# Antibody Fv swaps against an HTH arsR-type domain-containing protein

Target, an HTH arsR-type domain-containing protein: MKTNELQMKIDLSKVDLVTDCLKVLSNPDRLKILCVLVEDELNVQQIEIRTNVSQPTLSQQLTVLRKNKLVSTRREGKQIFYELRDIRVLKIMQTLYDLYCRS

Starting Fv, numbered sequentially along each chain: VH: QVQLRESGPGLVKPSQTLSLTCTVSGDSVNADFVEWNWIRQRPGRGLEWIGYISWNGIIEYNPSLRSRIAISLETAKNQLSLRLSSVSAADTAIYYCARMPAPLFQRLYERLGTFWGQGTLVTVSS VL: DIQMTQSPSSLSASVGDRVTITCRASHNVDKYLNWYQQKPGKAPKLLIYAASKLQSGVPSRFSGSGSRTDFTLTISSLQPEDFAAYYCQQIGSKVITFGQGTRLEIK

Predicted starting complex, target first:
């Protein structure tokens, strides 16, 4: 059987893409923001309350997440709502939860 | 619609290995964000969790049974399997397989639902 | 292991009664708590997930509340078809545990 031969091939041209994603996820404040966005689309005030990440840090970290396309935005009146859209990030976060947070 | 059905021998002799299969239809055993559980219920007793294997390959077992349990997926047949070794009369129970959403993303219950097989009685007797 | 203790172990009530079943976890499980109903000879049926969210297709007379360690399942107006066993389940730990169950009997 050649299962390990097929499963062990890694496309090394993707390393920078993966590294860029991991760098975005490695910040404690950004990870807290992503955690609250897993369940709900939230505006900035709701994110601040649930994460306890204060301004101006919250706005800075939301900008990083948006520019790296981990979250998307929707305007509703004067409010901006954030949503976690990246299925790859969701899978990573669920795996990290299962490995580290679920005691 | 997702359906689960347990199958295996209804009678197992003491000290032997109980082997059960859960056949899944309506979705793949590789579906994202699900946990494949085995749960049993002894006569007149409550529900007892045996273990799960998750979509991402994480396996967890009930500590009281861990040394005797093996749970696996067979993708080619779209099946979940349970092996429980060295059985005794205390292992007589109705055995259920169940698919449940992974816990971090609770809204998955709305999209994925939960599904249980109808259960199969396994009797351990000489 | 996180131990889940249900109260009461059994309960007799009349149609129309308000019924409350409690579940206590030995450790904080946040909102990772489910409630199941099981009728004789049937597989369990999910009623409530995430402590308070009603599963699709479950009558609105069922509700759940609580967080962390103390949880409650409430049936606002008991119906004859609600005669069953009820179980809480925590999924906050890697080791899944159920409460010992509550048998609800009609007077």
């Amino acid at each position: 059987m050649k299962t390990n031969e097929l499963q062990m091939k890694i496309d090394l041209s993707k390393v920078d893409l993966v590294t860029d994603c991991l760098k975005v996820l490695s910040n404690p404040d950004r990870l807290k923001i992503l955690c609250v966005l897993v369940e709900d689309e939230l505006n900035v005030q709701q994110i601040e309350i649930r994460t306890n990440v204060s301004q101006p840090t919250l706005s800075q970290q939301l900008t990083v997440l948006r520019k790296n396309k981990l979250v998307s935005t929707r305007r509703e009146g004067k409010q901006i709502f954030y949503e976690l859209r990246d299925i790859r990030v969701l899978k990573i976060m669920q795996t990290l939860y299962d490995l580290y947070c679920r005691s | 619609q997702v359906q689960l059905r347990e199958s295996g021998p209804g009678l197992v002799k003491p000290s032997q290995t109980l082997s059960l299969t859960c056949t899944v239809s309506g979705d793949s055993v590789n579906a994202d964000f699900v946990e494949w559980n085995w749960i049993r219920q002894r006569p007149g007793r409550g529900l007892e969790w045996i273990g799960y294997i998750s979509w991402n390959g994480i396996i967890e077992y009930n500590p009281s049974l861990r040394s005797r349990i093996a749970i696996s997926l067979e993708t080619a047949k779209n099946q979940l399997s349970l092996r429980l070794s060295s059985v005794s009369a205390a292992d007589t129970a109705i055995y259920y397989c169940a698919r449940m959403p992974a816990p971090l993303f609770q809204r998955l219950y709305e999209r994925l639902g939960t599904f249980w097989g109808q259960g199969t009685l396994v009797t351990v007797s000489s | 292991d996180i131990q889940m203790t249900q109260s009461p172990s059994s309960l007799s009530a009349s149609v129309g009664d308000r019924v409350t079943i409690t579940c206590r976890a030995s450790h904080n499980v946040d909102k990772y708590l489910n409630w199941y109903q099981q009728k004789p000879g049937k597989a369990p049926k999910l009623l409530i997930y995430a402590a308070s969210k009603l599963q699709s297709g479950v009558p609105s007379r069922f509700s759940g509340s609580g967080s962390r360690t103390d949880f409650t399942l409430t049936i606002s107006s008991l119906q004859p078809e609600d005669f069953a066993a009820y179980y809480c389940q925590q999924i906050g730990s890697k080791v899944i545990t159920f409460g010992q169950g509550t048998r609800l009997e009609i007077k």

All structures and outcomes here are computed predictions, not laboratory measurements.

## VH I58L and VH Q106N

VH Ile58 rests against target Asp98 and Leu99, while VH Gln106 contacts target Glu39 and makes a backbone hydrogen bond to it. With I58L and Q106N, predicted binding is essentially unchanged, and the starting Fv remains the working design. VH Leu58 keeps only target Asp98. VH Asn106 preserves the Glu39 interactions, plausibly because a backbone bond tolerates a shorter side chain.

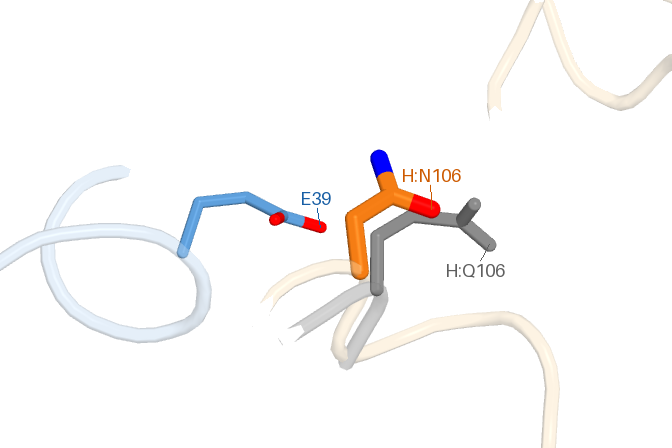
VH Q106N beside target Glu39, with the old side chain gray, the new one orange and the target blue. Each close-up shows one of several predicted models, with close polar atoms joined by dashes; the text goes by what most predictions agree on, which may be fewer bonds.

## VH Q106N and VL Y32R

Q106N, beside target Glu39, is now paired with Y32R, which replaces a ring lying against target Tyr97. The mutant is predicted to bind better and becomes the working design. VH Asn106 hydrogen-bonds to Glu39, while VL Arg32 keeps the Tyr97 contact and adds a hydrogen bond. That bond may help, although neither swap is tested alone.

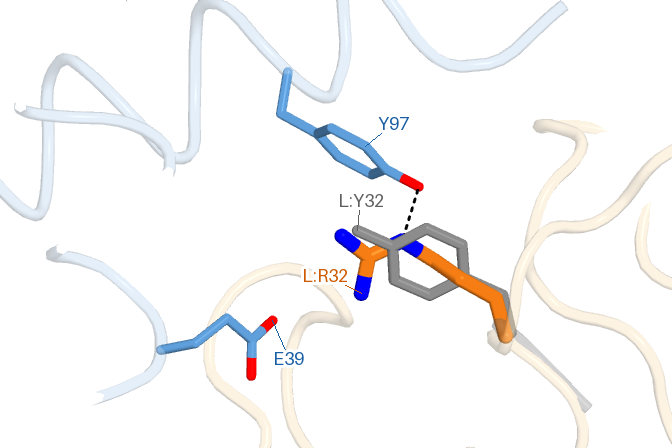
VL Y32R with target Glu39 and Tyr97.

## VH D32E and VH L104F

VH Asp32 packs against target Lys91 in a salt bridge. VH Leu104 touches target Val38, Met93, Gln94 and Tyr97, and its backbone bonds to Gln94. Together, D32E and L104F give a predicted loss and are dropped. VH Glu32 keeps only the salt bridge, and VH Phe104 loses the backbone bond, though VH Tyr52 gains packing against target Arg102. The bulkier ring may displace the CDR-H3 backbone.

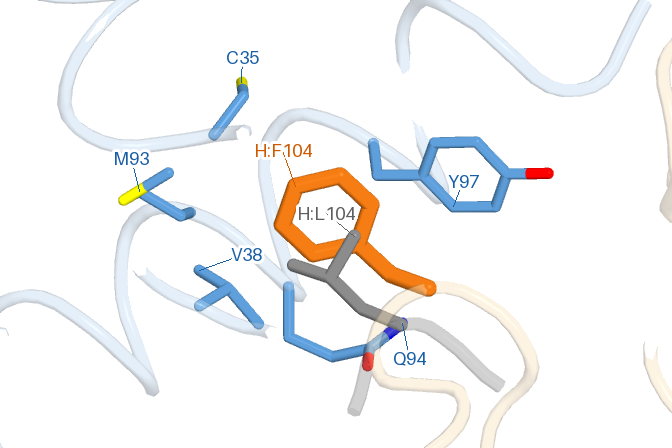
VH L104F among target Cys35, Val38, Met93, Gln94 and Tyr97.

## VH F33L

In CDR-H1, VH Phe33 contacts target Ile87, Leu90, Lys91 and Gln94. Predicted binding is stronger with leucine, and the swap is kept. VH Leu33 gives up Ile87, while VH Phe105 gains target Met93. A smaller hydrophobic residue may let CDR-H3 settle closer to this helix.

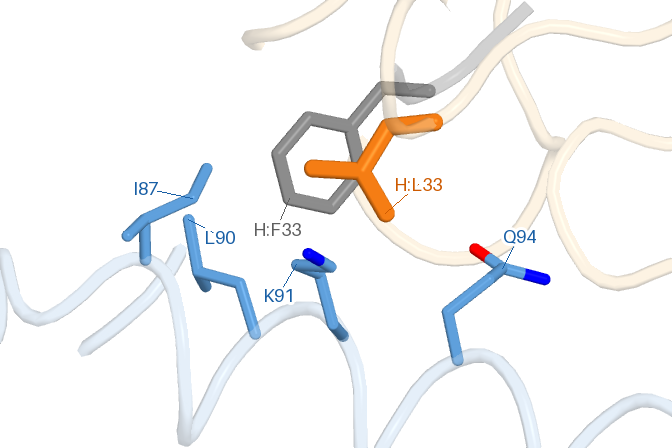
VH F33L with target Ile87, Leu90, Lys91 and Gln94.

## VH L104A and VH Y109Q

VH Leu104 now touches target Met93, Gln94 and Tyr97, whereas VH Tyr109 has no stable target partner. L104A with Y109Q yields a predicted gain, and both carry forward. VH Ala104 releases Met93 but retains its other contacts, including the backbone bond to Gln94, and VH Phe105 gains target Glu39. Less bulk may improve the loop's fit, though VH Gln109, also without a stable partner, could contribute indirectly.

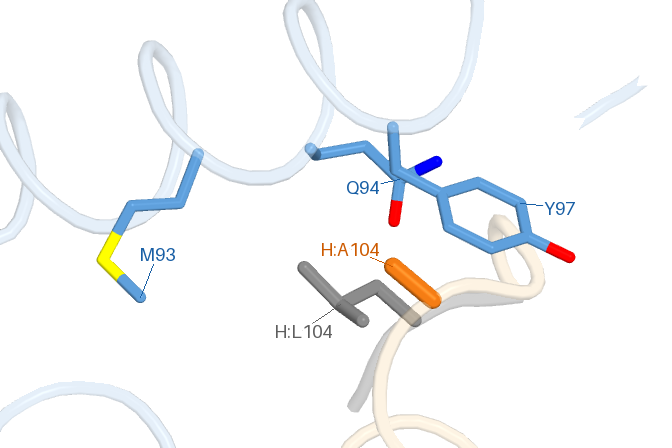
VH L104A beside target Met93, Gln94 and Tyr97.

## VL G92D

VL Gly92 in CDR-L3 only grazes target Tyr97, Cys101, Arg102 and Ser103. The aspartate mutant is predicted to bind about as well and is not retained. VL Asp92 brushes Tyr97 and Arg102 without forming a salt bridge, so its charge apparently adds little.

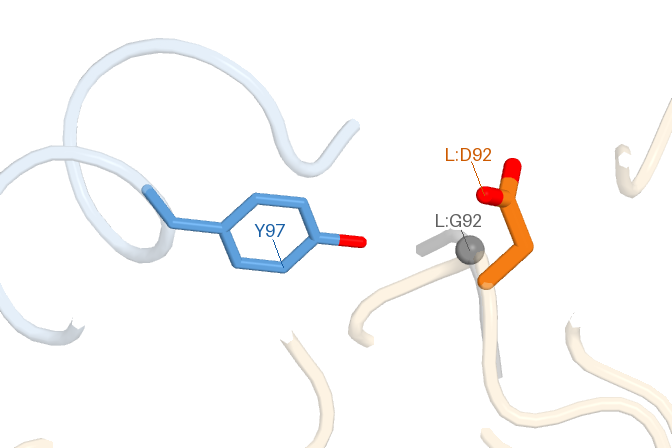
VL G92D near target Tyr97.

## VH F105Y

VH Phe105 sits against target Cys35, Val38, Glu39, Leu90 and Met93. Swapping it for tyrosine weakens predicted binding, so phenylalanine stays. VH Tyr105 loses Cys35 and VH Ala104 stops packing against target Gln94, although VH Asn106 gains packing against Glu39. The added hydroxyl probably suits this largely nonpolar patch poorly.

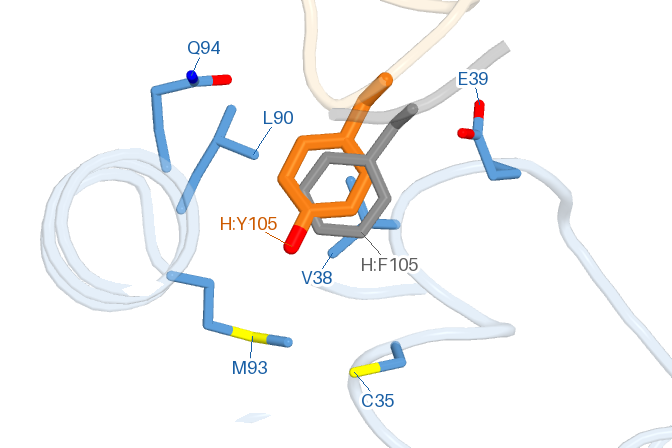
VH F105Y among target Cys35, Val38, Glu39, Leu90 and Met93.

## VH I58H and VL I91E

VH Ile58 touches target Asp98, and the backbone of VL Ile91 bonds to target Arg102. I58H with I91E leaves predicted binding about level, and neither is adopted. VL Glu91 keeps the bond, which needs no particular side chain. VH His58 loses steady contact, as do VH Pro103 with target Tyr97 and the hydrogen bond from VH Asn56 with target Thr95. VH Tyr52 also stops packing against Arg102. The contacts do not explain why these losses cost so little.

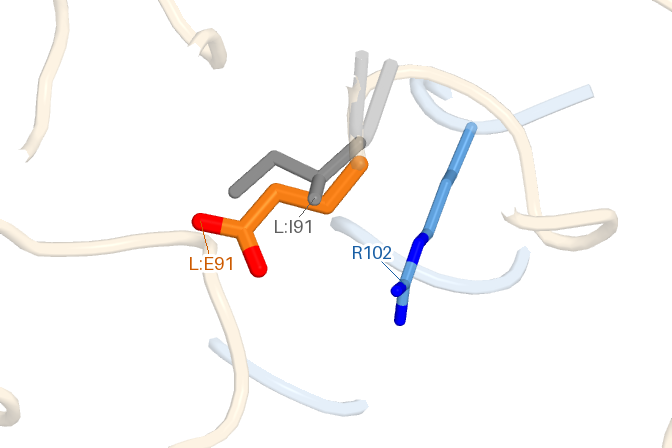
VL I91E beside target Arg102.

## VL G92L and VL I96N

VL Gly92 skims the target's C-terminal end, and VL Ile96 lightly touches target Arg102. G92L with I96N makes no appreciable difference to predicted binding, so the working design stands. Both new residues remain marginal contacts, which may explain the tolerance, although VL Ser93 loses its backbone bond to Arg102.

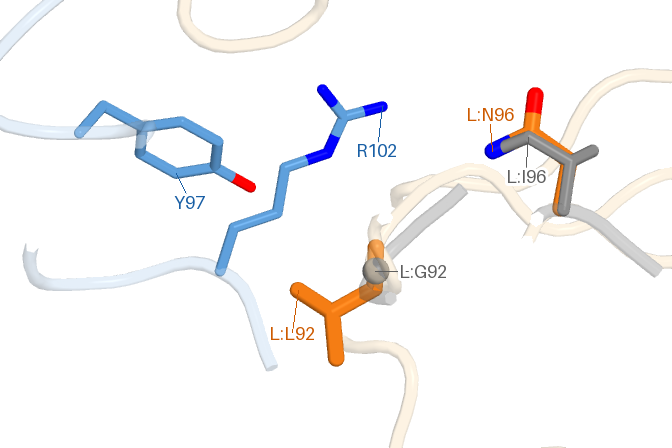
VL G92L and VL I96N near target Tyr97 and Arg102.

## VH F105I

F105I replaces the ring spanning target Cys35, Val38, Glu39, Leu90 and Met93. This mutant is predicted to bind worse and is set aside. VH Ile105 reaches only Val38 and Leu90, suggesting that a short, branched side chain underfills the patch. VH Asn56 and VH Asn106 lose their hydrogen bonds and VH Pro103 leaves target Tyr97, while VL Lys53 gains a salt bridge to target Asp40.

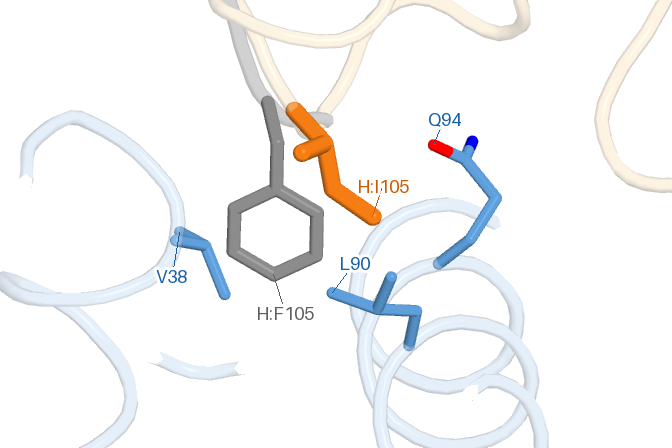
VH F105I with target Val38, Leu90 and Gln94, the old binder overlaid on the new pose.

## VH F105L and VH R111G

F105L replaces the same ring, while R111G removes a side chain lacking any persistent target contact. The result is a predicted loss, and both swaps are discarded. Like isoleucine, VH Leu105 holds only target Val38 and Leu90, again suggesting incomplete filling, though glycine may also loosen the loop. VH Arg107 trades target Glu39 for a bond to the backbone of target Leu84, and VL Arg32 forms a salt bridge with Glu39.

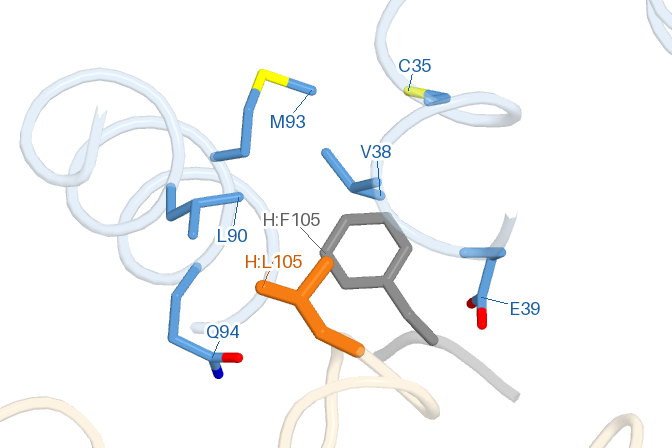
VH F105L among target Cys35, Val38, Glu39, Leu90 and Met93.

## VH A104I and VH N106W

VH Ala104 lies against target Gln94 and Tyr97, and the backbone of VH Asn106 bonds to target Glu39. With A104I and N106W, predicted binding is far weaker, and neither is kept. VH Ile104 adds target Met93, but VH Trp106 touches Glu39 without the bond. VH Arg107 also loses its backbone bond to Glu39, and VH Pro103 leaves Tyr97. The combined bulk probably shifts the loop out of position.

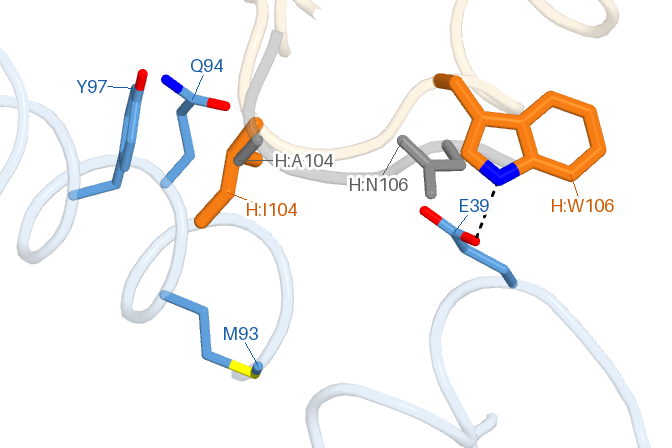
VH A104I and VH N106W with target Glu39, Met93, Gln94 and Tyr97.

## VH Y52A and VH F105Y

VH Tyr52 packs against and hydrogen-bonds to target Arg102, while VH Phe105 covers the patch around target Val38. Y52A with F105Y is predicted to bind worse, leaving the working design unchanged. VH Ala52 has no steady partner, VH Tyr105 misses target Cys35 and Met93, and VH Ile58 loses target Asp98. F105Y is unfavorable alone, so the cost of Y52A is uncertain.

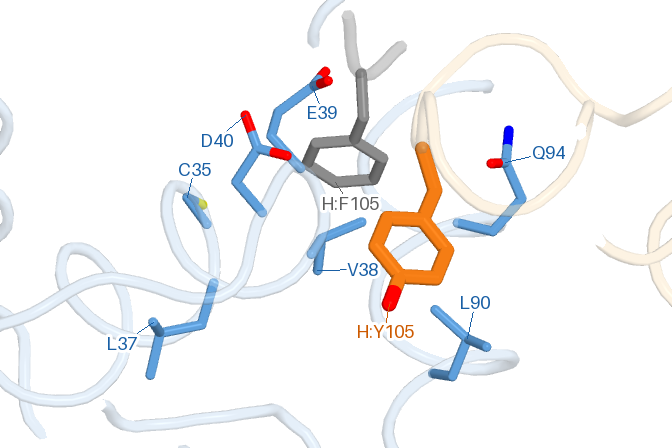
VH F105Y near target Cys35, Val38, Glu39, Leu90 and Gln94.

## VH Y52F and VH L108A

Y52F removes the hydroxyl from the tyrosine bonded to target Arg102, and L108A trims a leucine that grazes target Leu90 and Gln94. Predicted binding is weaker, and the pair is dropped. VH Phe52 still contacts Arg102 but lacks the bond, and VH Ala108 makes no lasting contact. VH Asn56 loses its bond to target Thr95, and VH Phe105 loses target Glu39 and Met93. The missing hydroxyl, reduced support for CDR-H3, or both could be responsible.

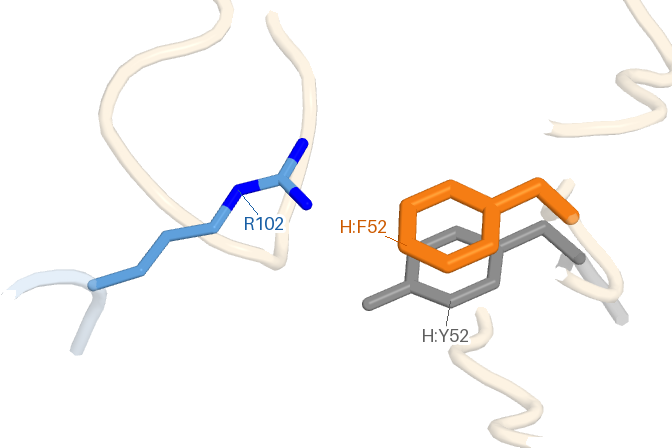
VH Y52F beside target Arg102.

## VH R107K and VH R111L

VH Arg107 packs against target Glu39, bonding both through its own backbone and to that of Glu39. VH Arg111 has no stable target partner. R107K with R111L brings a predicted gain, and both enter the working design. VH Lys107 keeps only its own backbone's bond, and VH Leu111 gains no steady contact, so the contacts do not explain the improvement.

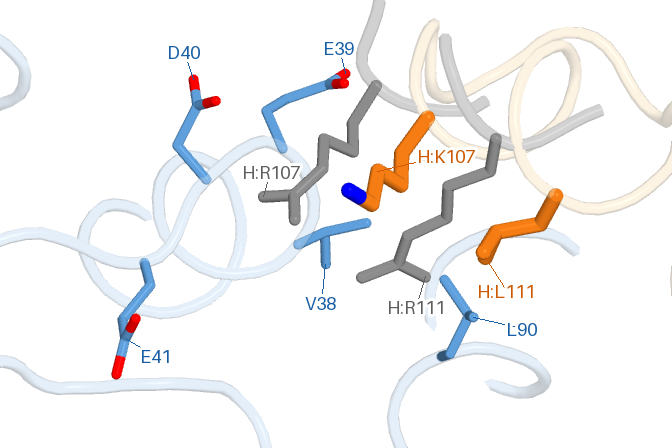
VH R107K and VH R111L with target Val38, Glu39, Asp40, Glu41 and Leu90.

## The resulting design and the target's preferences

The best design carries VH F33L, L104A, Q106N, R107K, Y109Q and R111L, plus VL Y32R. It is predicted to bind far better than the starting Fv, with a confidently modelled interface.

Final Fv: VH: QVQLRESGPGLVKPSQTLSLTCTVSGDSVNADLVEWNWIRQRPGRGLEWIGYISWNGIIEYNPSLRSRIAISLETAKNQLSLRLSSVSAADTAIYYCARMPAPAFNKLQELLGTFWGQGTLVTVSS VL: DIQMTQSPSSLSASVGDRVTITCRASHNVDKRLNWYQQKPGKAPKLLIYAASKLQSGVPSRFSGSGSRTDFTLTISSLQPEDFAAYYCQQIGSKVITFGQGTRLEIK

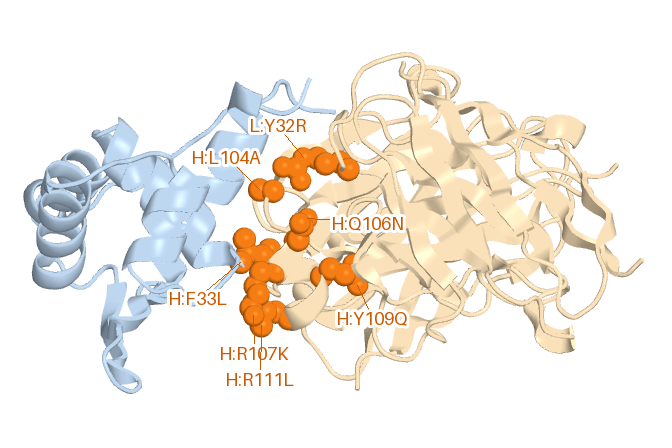
The final complex, with the target pale blue, the binder pale orange and the changed side chains as orange spheres.

The predictions favor phenylalanine at VH 105, covering the helical patch of target Cys35, Val38, Glu39, Leu90 and Met93. Every mutant with tyrosine, isoleucine or leucine there is predicted to bind worse. Compact neighbors appear to suit it: leucine at VH 33 and, on evidence from paired swaps, alanine at VH 104 and asparagine at VH 106. The backbone of VH Ala104 bonds to target Gln94, and those of VH Asn106 and VH Lys107 bond to target Glu39.

Polar partners complete the modelled interface. VH Asp32 pairs with target Lys91, VL Arg32 bonds to target Tyr97, and target Arg102 is held by VH Glu35, VH Tyr52 and the CDR-L3 backbone. The swaps tried at VH 58 and VL 91, 92 and 96 offer no predicted benefit. The predictions argue against replacing VH Phe105, most strongly against enlarging VH 104 and 106 together, and more tentatively against removing the hydroxyl of VH Tyr52.